The target was the uncharacterized protein MJ0123 from Methanocaldococcus jannaschii.

Target sequence: MKINENKKDIKDIVNEILISLNINESINIEIKPMKQKIASFSFKTKTLRLNKYVVENFDEELLHYIILHELIHFKIKSINHGIKFENELRNYFSKNECDEIELKIIQKLI

Starting nanobody binder, numbered sequentially along the chain: QVQLVESGGGMVQPGGSLRLSCAASGFTFSDYSMSWVRRAPGKGPEWVSYIIYNGSQTLYADSVKGRFTISRDNAKNTLYLQMNSLKPEDTALYYCARYDSTRLEFDYWGQGTQVTVSS

Predicted complex (target, then binder):
């Protein structure tokens, strides 16, 4: 199956978000089958894990949003934790935009 | 402690109706989007319906569209599922689940309430 032929490579999306968030650390990227999650981040191994079905079947808009969420969590726990997540996210999306994108994500997971 | 407690299940004949409730406590209910999920005997979980935190948008599985209505009363911290035109295939344990938008996942689930549709 020709996946990603007309969309940005997942590694490029991750790198763009790291730069945008001013994250200067190297991270590992794993794409694997996951039963309960669409993505996760391990601080111990500095690994972003992405659900294989999600990477293969979601468009770039949704992938960007999912990866941004995980990397904000990484950024905040590396510096501080709390309401800072919302402040970081609002640099990218309004609340209404988040609601619309999350609705699209939920619809694809049903 | 986050708690979700479902009620309103029971036994009903095909074509009948039931209204499920989910009482929420231990968190600010109006900040969270919610779902109903069901599990039929011998099957895995099947997602049923979703409602955004302020009630302005809803989603339904194709199998229940036009028959089920999700709603919420944020003043009473309660989620509802009105189930009309019930069919034997709707027989299941029904759970309410809380959506965590910071993790993009459902993080807390209730104990479930049983719905049985049979002649």
């Amino acid at each position: 199956m020709k996946i990603n032929e007309n969309k940005k490579d997942i590694k490029d999306i991750v790198n763009e978000i790291l730069i945008s968030l001013n994250i200067n650390e190297s991270i590992n990227i794993e794409i694997k089958p996951m039963k309960q999650k669409i993505a996760s981040f391990s601080f111990k191994t500095k690994t972003l894990r992405l659900n294989k079905y999600v990477v293969e079947n979601f468009d770039e808009e949704l992938l960007h949003y999912i990866i941004l969420h995980e990397l904000i969590h990484f950024k905040i726990k590396s510096i501080n934790h709390g309401i800072k997540f919302e402040n970081e996210l609002r640099n990218y999306f309004s609340k209404n935009e988040c609601d619309e994108i999350e609705l699209k994500i939920i619809q694809k997971l049903i | 402690q986050v708690q979700l407690v479902e009620s309103g299940g029971g036994m009903v004949q095909p074509g009948g109706s039931l209204r499920l409730s989910c009482a929420a406590s231990g968190f600010t209910f109006s900040d969270y989007s919610m779902s109903w999920v069901r599990r039929a005997p011998g099957k895995g979980p099947e997602w049923v319906s979703y409602i955004i935190y302020n009630g302005s948008q809803t989603l339904y599985a194709d199998s229940v569209k036009g028959r089920f209505t999700i709603s919420r009363d944020n003043a009473k911290n309660t989620l509802y599922l009105q189930m009309n035109s019930l069919k034997p295939e709707d027989t299941a344990l029904y759970y309410c689940a809380r959506y965590d938008s910071t993790r993009l996942e459902f993080d807390y689930w209730g104990q479930g309430t049983q719905v049985t549709v049979s002649s």

All structures and binding outcomes described here were computed, and none was measured in an assay.

Step 1 made the binder edits I52->K and L104->E. In CDR2, I52 had rested against target D99, while L104 in CDR3 had sat among target I38, Y65, I66, H69 and E102. Predicted binding was far weaker, and no reliable bound structure emerged. Placing a carboxylate in a largely hydrophobic pocket beside target E102 was plausibly costly, though either edit could have been responsible.

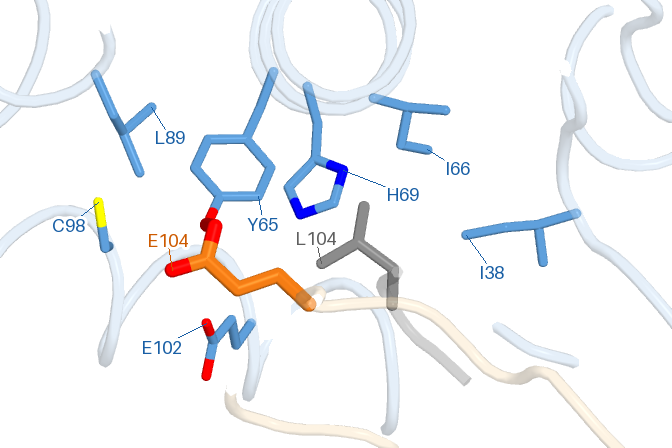
L104->E near target I38, Y65, I66, H69 and E102, with the old side chain gray, the new one orange and target residues blue. Dashes in these pictures mark polar contacts in a single prediction; the text goes by what most predictions agree on, which may be fewer bonds.

Step 2 tried T102->F and L104->F in CDR3. Binder T102 had touched target F85 and made a backbone hydrogen bond to target H73, and L104 had filled its pocket. The calculation probably disfavored the pair relative to the parent, the best design so far. Both rings found contacts, but binder S101 lost its backbone hydrogen bond to target H69, suggesting that the bulk displaced the loop.

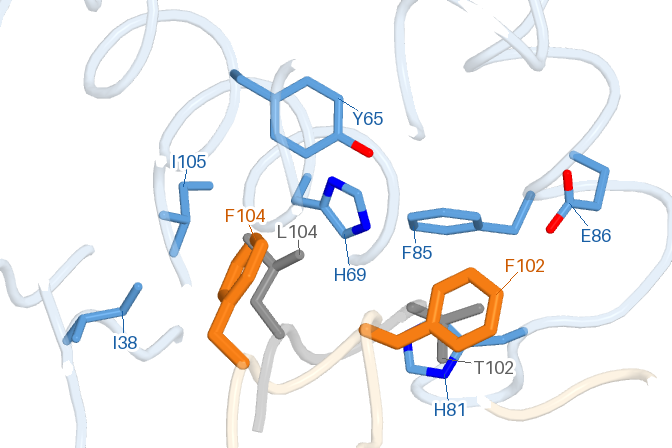
L104->F and T102->F among target I38, Y65, H69, H81 and F85.

Step 3 combined T102->G, R103->G and E105->L in CDR3. The first two residues had contacted target H73, and the third had grazed target K37. The variant scored far below the parent and could not be placed reliably on the target. Consecutive glycines may have made the loop too flexible.

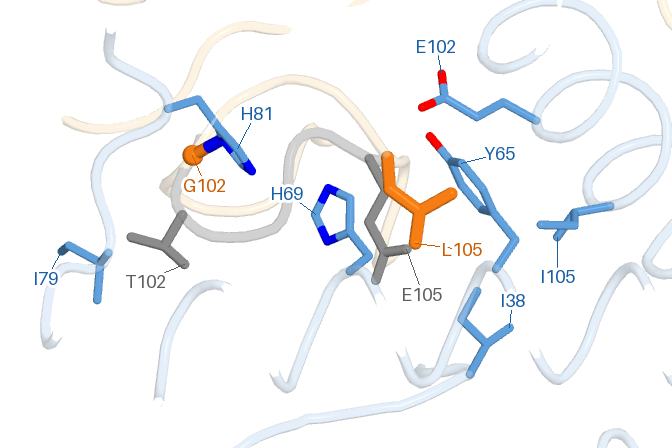
T102->G and E105->L, with the old binder overlaid on the new pose, near target I38, H69 and H81.

Step 4 introduced Y99->W and E105->Y in CDR3. Binder Y99 had hydrogen-bonded to target E102 and touched target I106, while E105 had only brushed target K37. Predicted binding was improved, and this design became the parent. W99 kept the bond and also reached target L109, and Y105 lay against target K37. Added aromatic surface at either position may have helped.

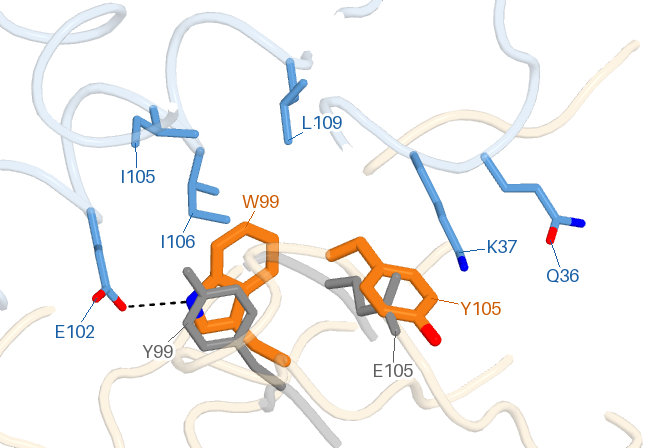
Y99->W and E105->Y with target K37, E102, I106 and L109.

Step 5 paired Q57->K in CDR2 with T102->S. Q57 had touched target L103, and T102 target H73 and F85. Predicted binding was essentially unchanged, so the parent stayed. S102 preserved the threonine's contacts, and K57 added a salt bridge to target E100. Exposed ion pairs often gain little because water competes for both charges.

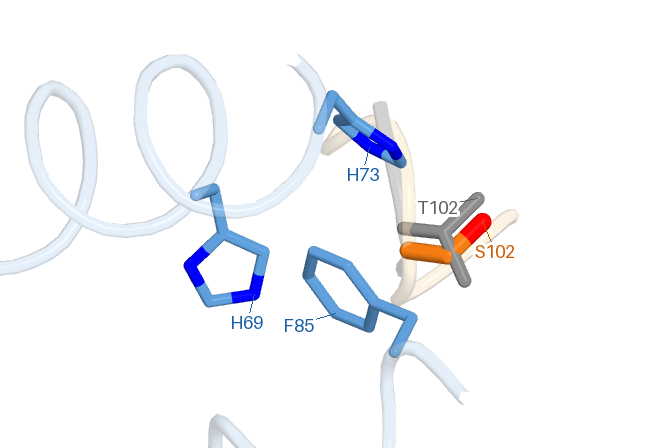
T102->S beside target H69, H73 and F85.

Step 6 made I52->V and R103->N. I52 had contacted target D99, and R103 had lain near the like charge of target K37. Predicted binding was reduced. N103 hydrogen-bonded to target H73, but V52 no longer reached target D99, and binder Y53 stopped packing against target K95 and D99. Looser CDR2 packing may have outweighed the new bond.

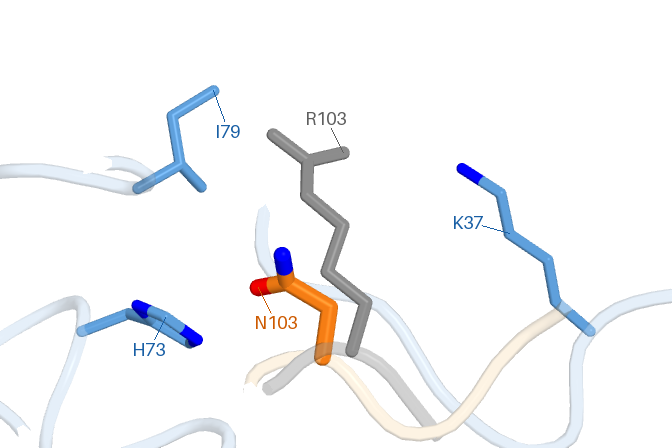
R103->N near target K37, H73 and I79.

Step 7 applied T102->F, L104->F and Y105->L, whose old side chains had met target F85, the I38 pocket and K37, respectively. The result scored below the parent. Binder R103 gained hydrogen bonds, but those from binder W99 to target E102 and binder S101 to target H69 disappeared. The paired phenylalanines again seemed to shift CDR3.

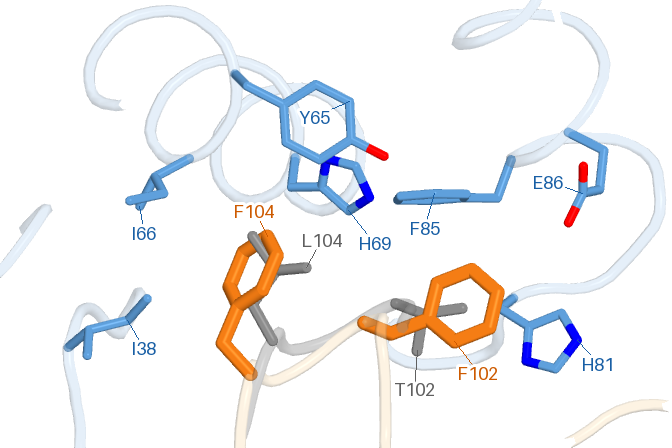
L104->F and T102->F with target I38, Y65, I66, H81 and F85.

Step 8 brought together Y50->V, Q57->K and W99->Y. In CDR2, Y50 had touched target L103 and I106, and Q57 target L103. W99 had contacted target E102, I106 and L109. The calculation favored this set, which was carried forward. The smaller V50 kept both hydrophobic contacts, K57 bonded to target N96 and E100, and Y99 retained the tryptophan's partners. Binder framework residues V37 and P45 now met target I110, and W47 met target Q107. Smaller side chains may have let the target helix settle against the framework, although no edit was isolated.

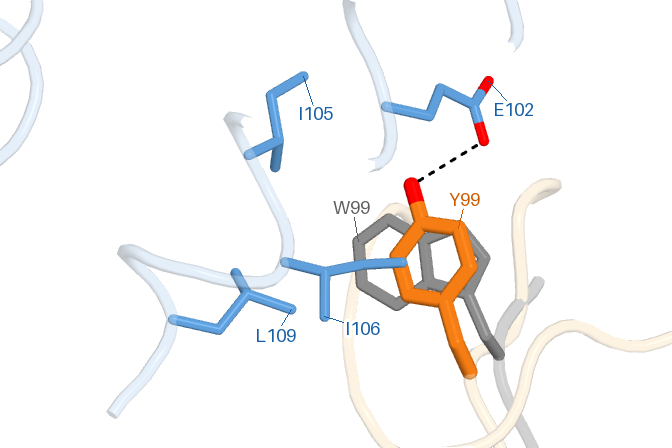
W99->Y beside target E102, I105, I106 and L109.

Step 9 tested T102->S alone. The threonine had by now touched target H81 and made a backbone hydrogen bond to target H69. The variant scored level with the parent. Serine lost that bond but kept the H81 contact, suggesting that neither the bond nor the methyl group mattered much.

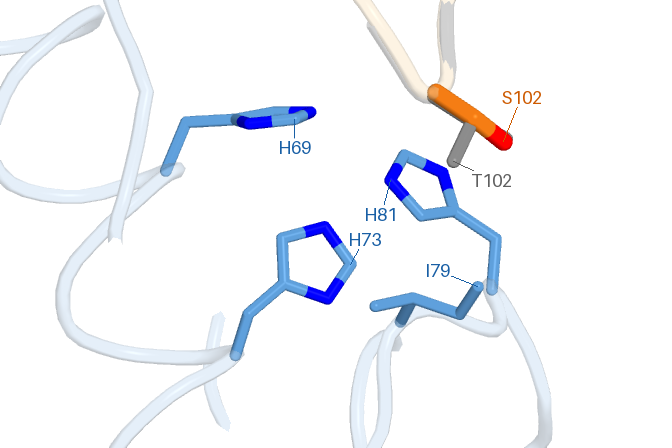
T102->S near target H69, H73, I79 and H81.

Step 10 made K57->S and L104->F. K57 had bonded to target N96 and E100, and L104 had touched target I38, I66 and H69. Predicted binding stayed about the same. S57 lost both bonds, while F104 added target Y65 and I105. Either the effects cancelled or both were small, but the pocket apparently had room for a ring.

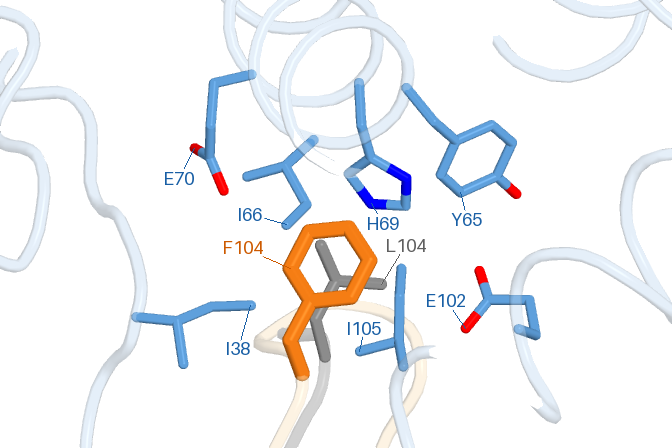
L104->F among target I38, Y65, I66, H69 and I105.

Step 11 combined I52->R, S101->H and L104->I. I52 had touched target D99, the S101 backbone had bonded to target H69, and L104 had occupied the pocket. The calculation strongly disfavored the variant and gave no dependable bound structure. Larger residues at 52 and 101, or beta branching at 104, might have fitted poorly.

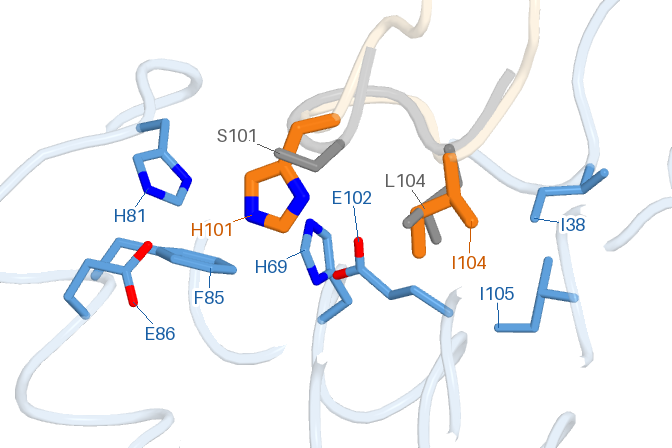
L104->I and S101->H with target I38, H69, H81, F85 and E102.

Step 12 introduced I52->K, T102->Y and L104->M, at positions that had contacted target D99, H81 and the I38 pocket, respectively. Predicted binding was greatly reduced. Yet K52 formed salt bridges with target D99 and E102, Y102 hydrogen-bonded to target H81, and M104 filled the pocket. Binder Y53 lost its hold on target D99, so lysine may have disrupted its neighbor while paying a price for shedding water.

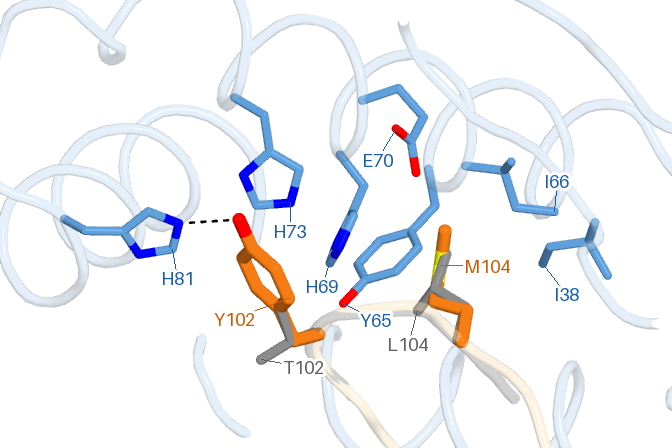
L104->M and T102->Y among target I38, Y65, H69, H73 and H81.

Step 13 tried L59->A in CDR2 with L104->R. L59 had rested on target L103, and L104 on target I38, I66 and H69. Predicted binding was weaker. A59 touched target Q107 instead, and R104 bonded to target H69 and E102. Those bonds perhaps failed to repay the burial of a charge and the lost leucine packing.

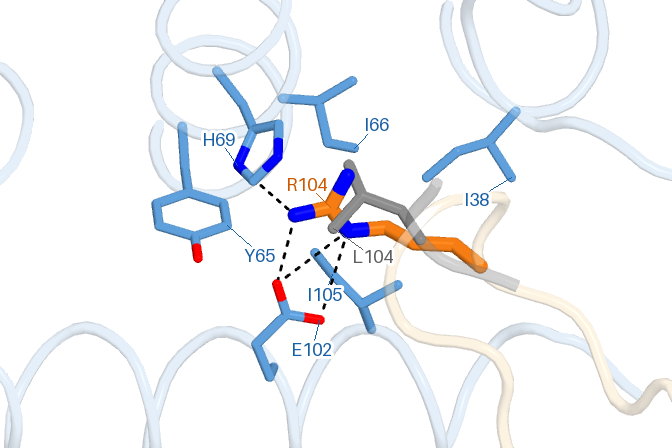
L104->R with target I38, H69, E102 and I105.

Step 14 made Y53->K, T102->Q and L104->M. In CDR2, Y53 had touched target K95 and hydrogen-bonded to target D99, while T102 had met target H81 and L104 the pocket. The calculation showed no clear preference. K53 made little contact, but Q102 and M104 preserved the old packing. Binder Y99 lost its hydrogen bond to target E102 as binder S33 gained one, a possible compensation.

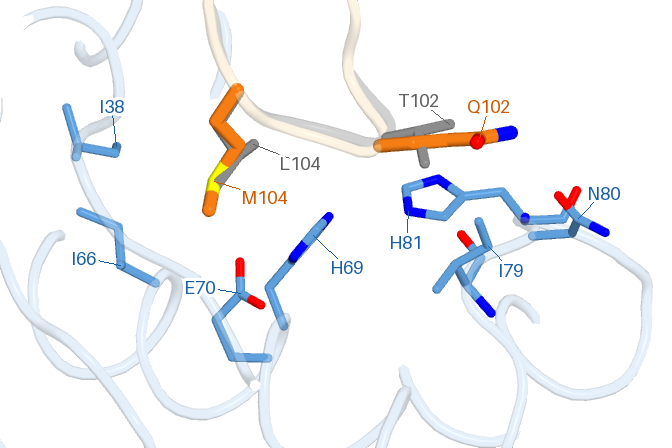
L104->M and T102->Q near target I38, I66, H69 and H81.

Step 15 was the single edit K57->R, replacing a lysine that had engaged target N96, E100 and L103. Predicted binding was about unchanged. Arginine kept only the L103 contact, implying that the lysine's polar bonds contributed little.

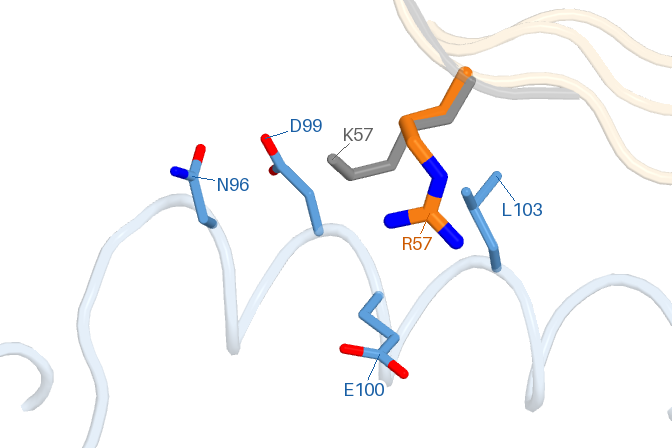
K57->R beside target N96, D99, E100 and L103.

Step 16 made L59->V, where leucine had touched target L103. The variant scored slightly above the parent and replaced it. V59 met both L103 and Q107 of the target, and binder L104 regained contact with target E102. The compact branched side chain probably fitted the helix surface a little better.

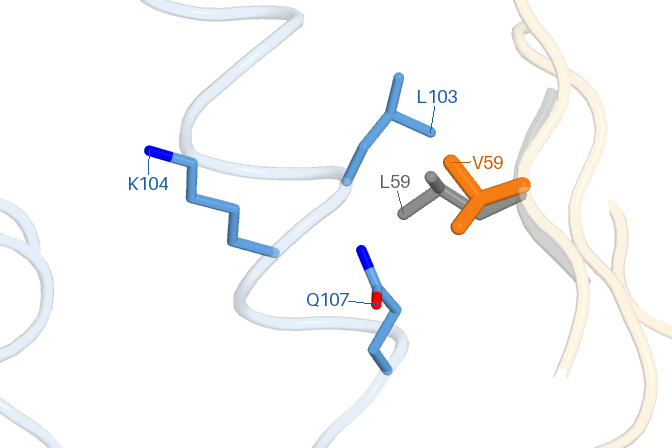
L59->V near target L103, K104 and Q107.

Step 17 combined Y53->E, S101->Y and Y105->L. Y53 had bonded to target D99 and S101 to target H69, while Y105 had skimmed target Q36 and L109. The calculation disfavored the set. Y101 gained packing, but E53 lay near the like charge of target D99, and binder Y99 lost its bond to target E102. Repulsion and the lost bond could both have contributed.

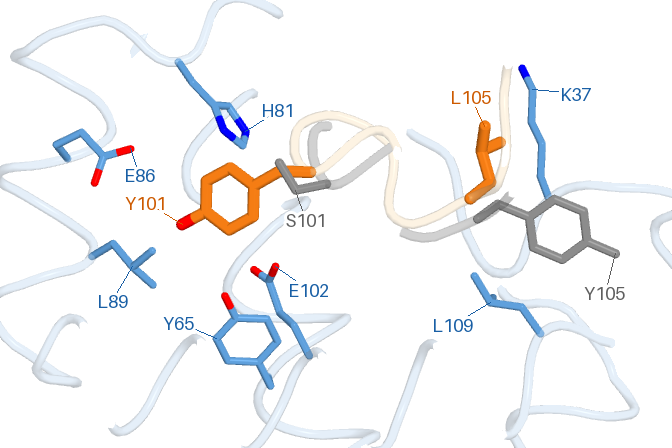
S101->Y and Y105->L with target K37, H81, E102 and L109.

Step 18 applied K57->R to the V59 parent, in which the lysine had still engaged target N96, E100 and L103. The two designs scored about equally. Arginine again retained only L103, consistent with a tolerant position.

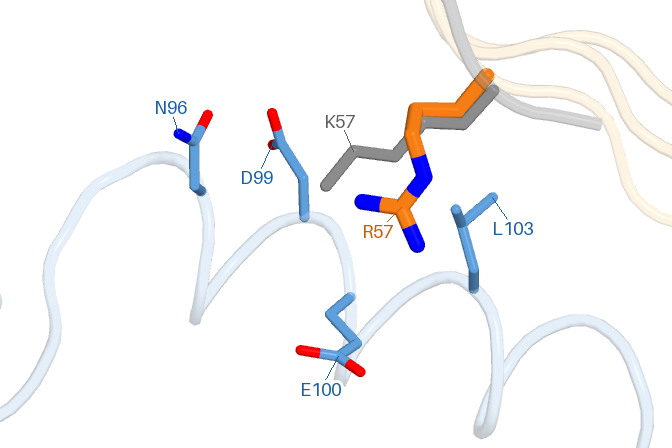
K57->R with target N96, E100 and L103.

Step 19 tested Y99->F. The tyrosine had hydrogen-bonded to target E102 and lain against target E102, I106 and L109. Predicted binding was slightly weaker. Phenylalanine kept the packing but lacked the hydroxyl, which suggested a modest contribution from that bond.

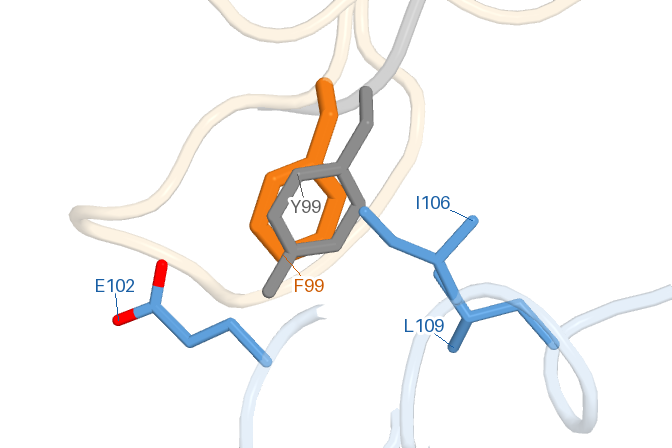
Y99->F beside target E102, I106 and L109.

The best design came from step 16 and carried Y50->V, Q57->K, L59->V and E105->Y, with position 99 restored to tyrosine. Its predicted binding was far stronger than that of the start, and its interface was modelled with confidence.

Final sequence: QVQLVESGGGMVQPGGSLRLSCAASGFTFSDYSMSWVRRAPGKGPEWVSVIIYNGSKTVYADSVKGRFTISRDNAKNTLYLQMNSLKPEDTALYYCARYDSTRLYFDYWGQGTQVTVSS

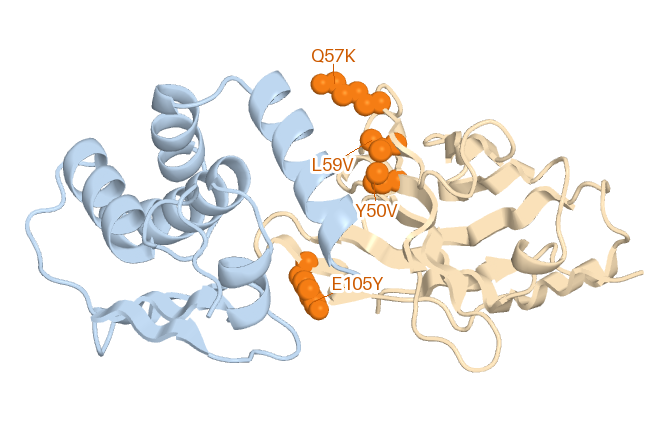
The final complex, with the target pale blue, the binder pale orange and side chains that differ from the start as orange spheres.

Overall, the predictions favored hydrophobic cover of the target helix bearing L103, I106, L109 and I110. The binder supplied it through compact V50 and V59, aromatic Y99 and F106, and framework V37, P45, W47 and W109. Binder position 99 was best served by a ring able to donate a hydrogen bond to target E102. Position 104 suited an uncharged, hydrophobic side chain against target I38, I66 and H69, with leucine retained and methionine or phenylalanine tolerated in some combinations. Keeping binder I52 and a small residue at 101 also appeared favorable, whereas 57 and 102 accepted several polar residues.

The calculation disfavored designs with a charge at binder 52 or 104, an acid at 53, glycines at both 102 and 103, or phenylalanines at both 102 and 104, although all of these came from combined edits. Extra salt bridges did not reliably improve predicted binding, and preserving the fit of both loops appeared to matter more.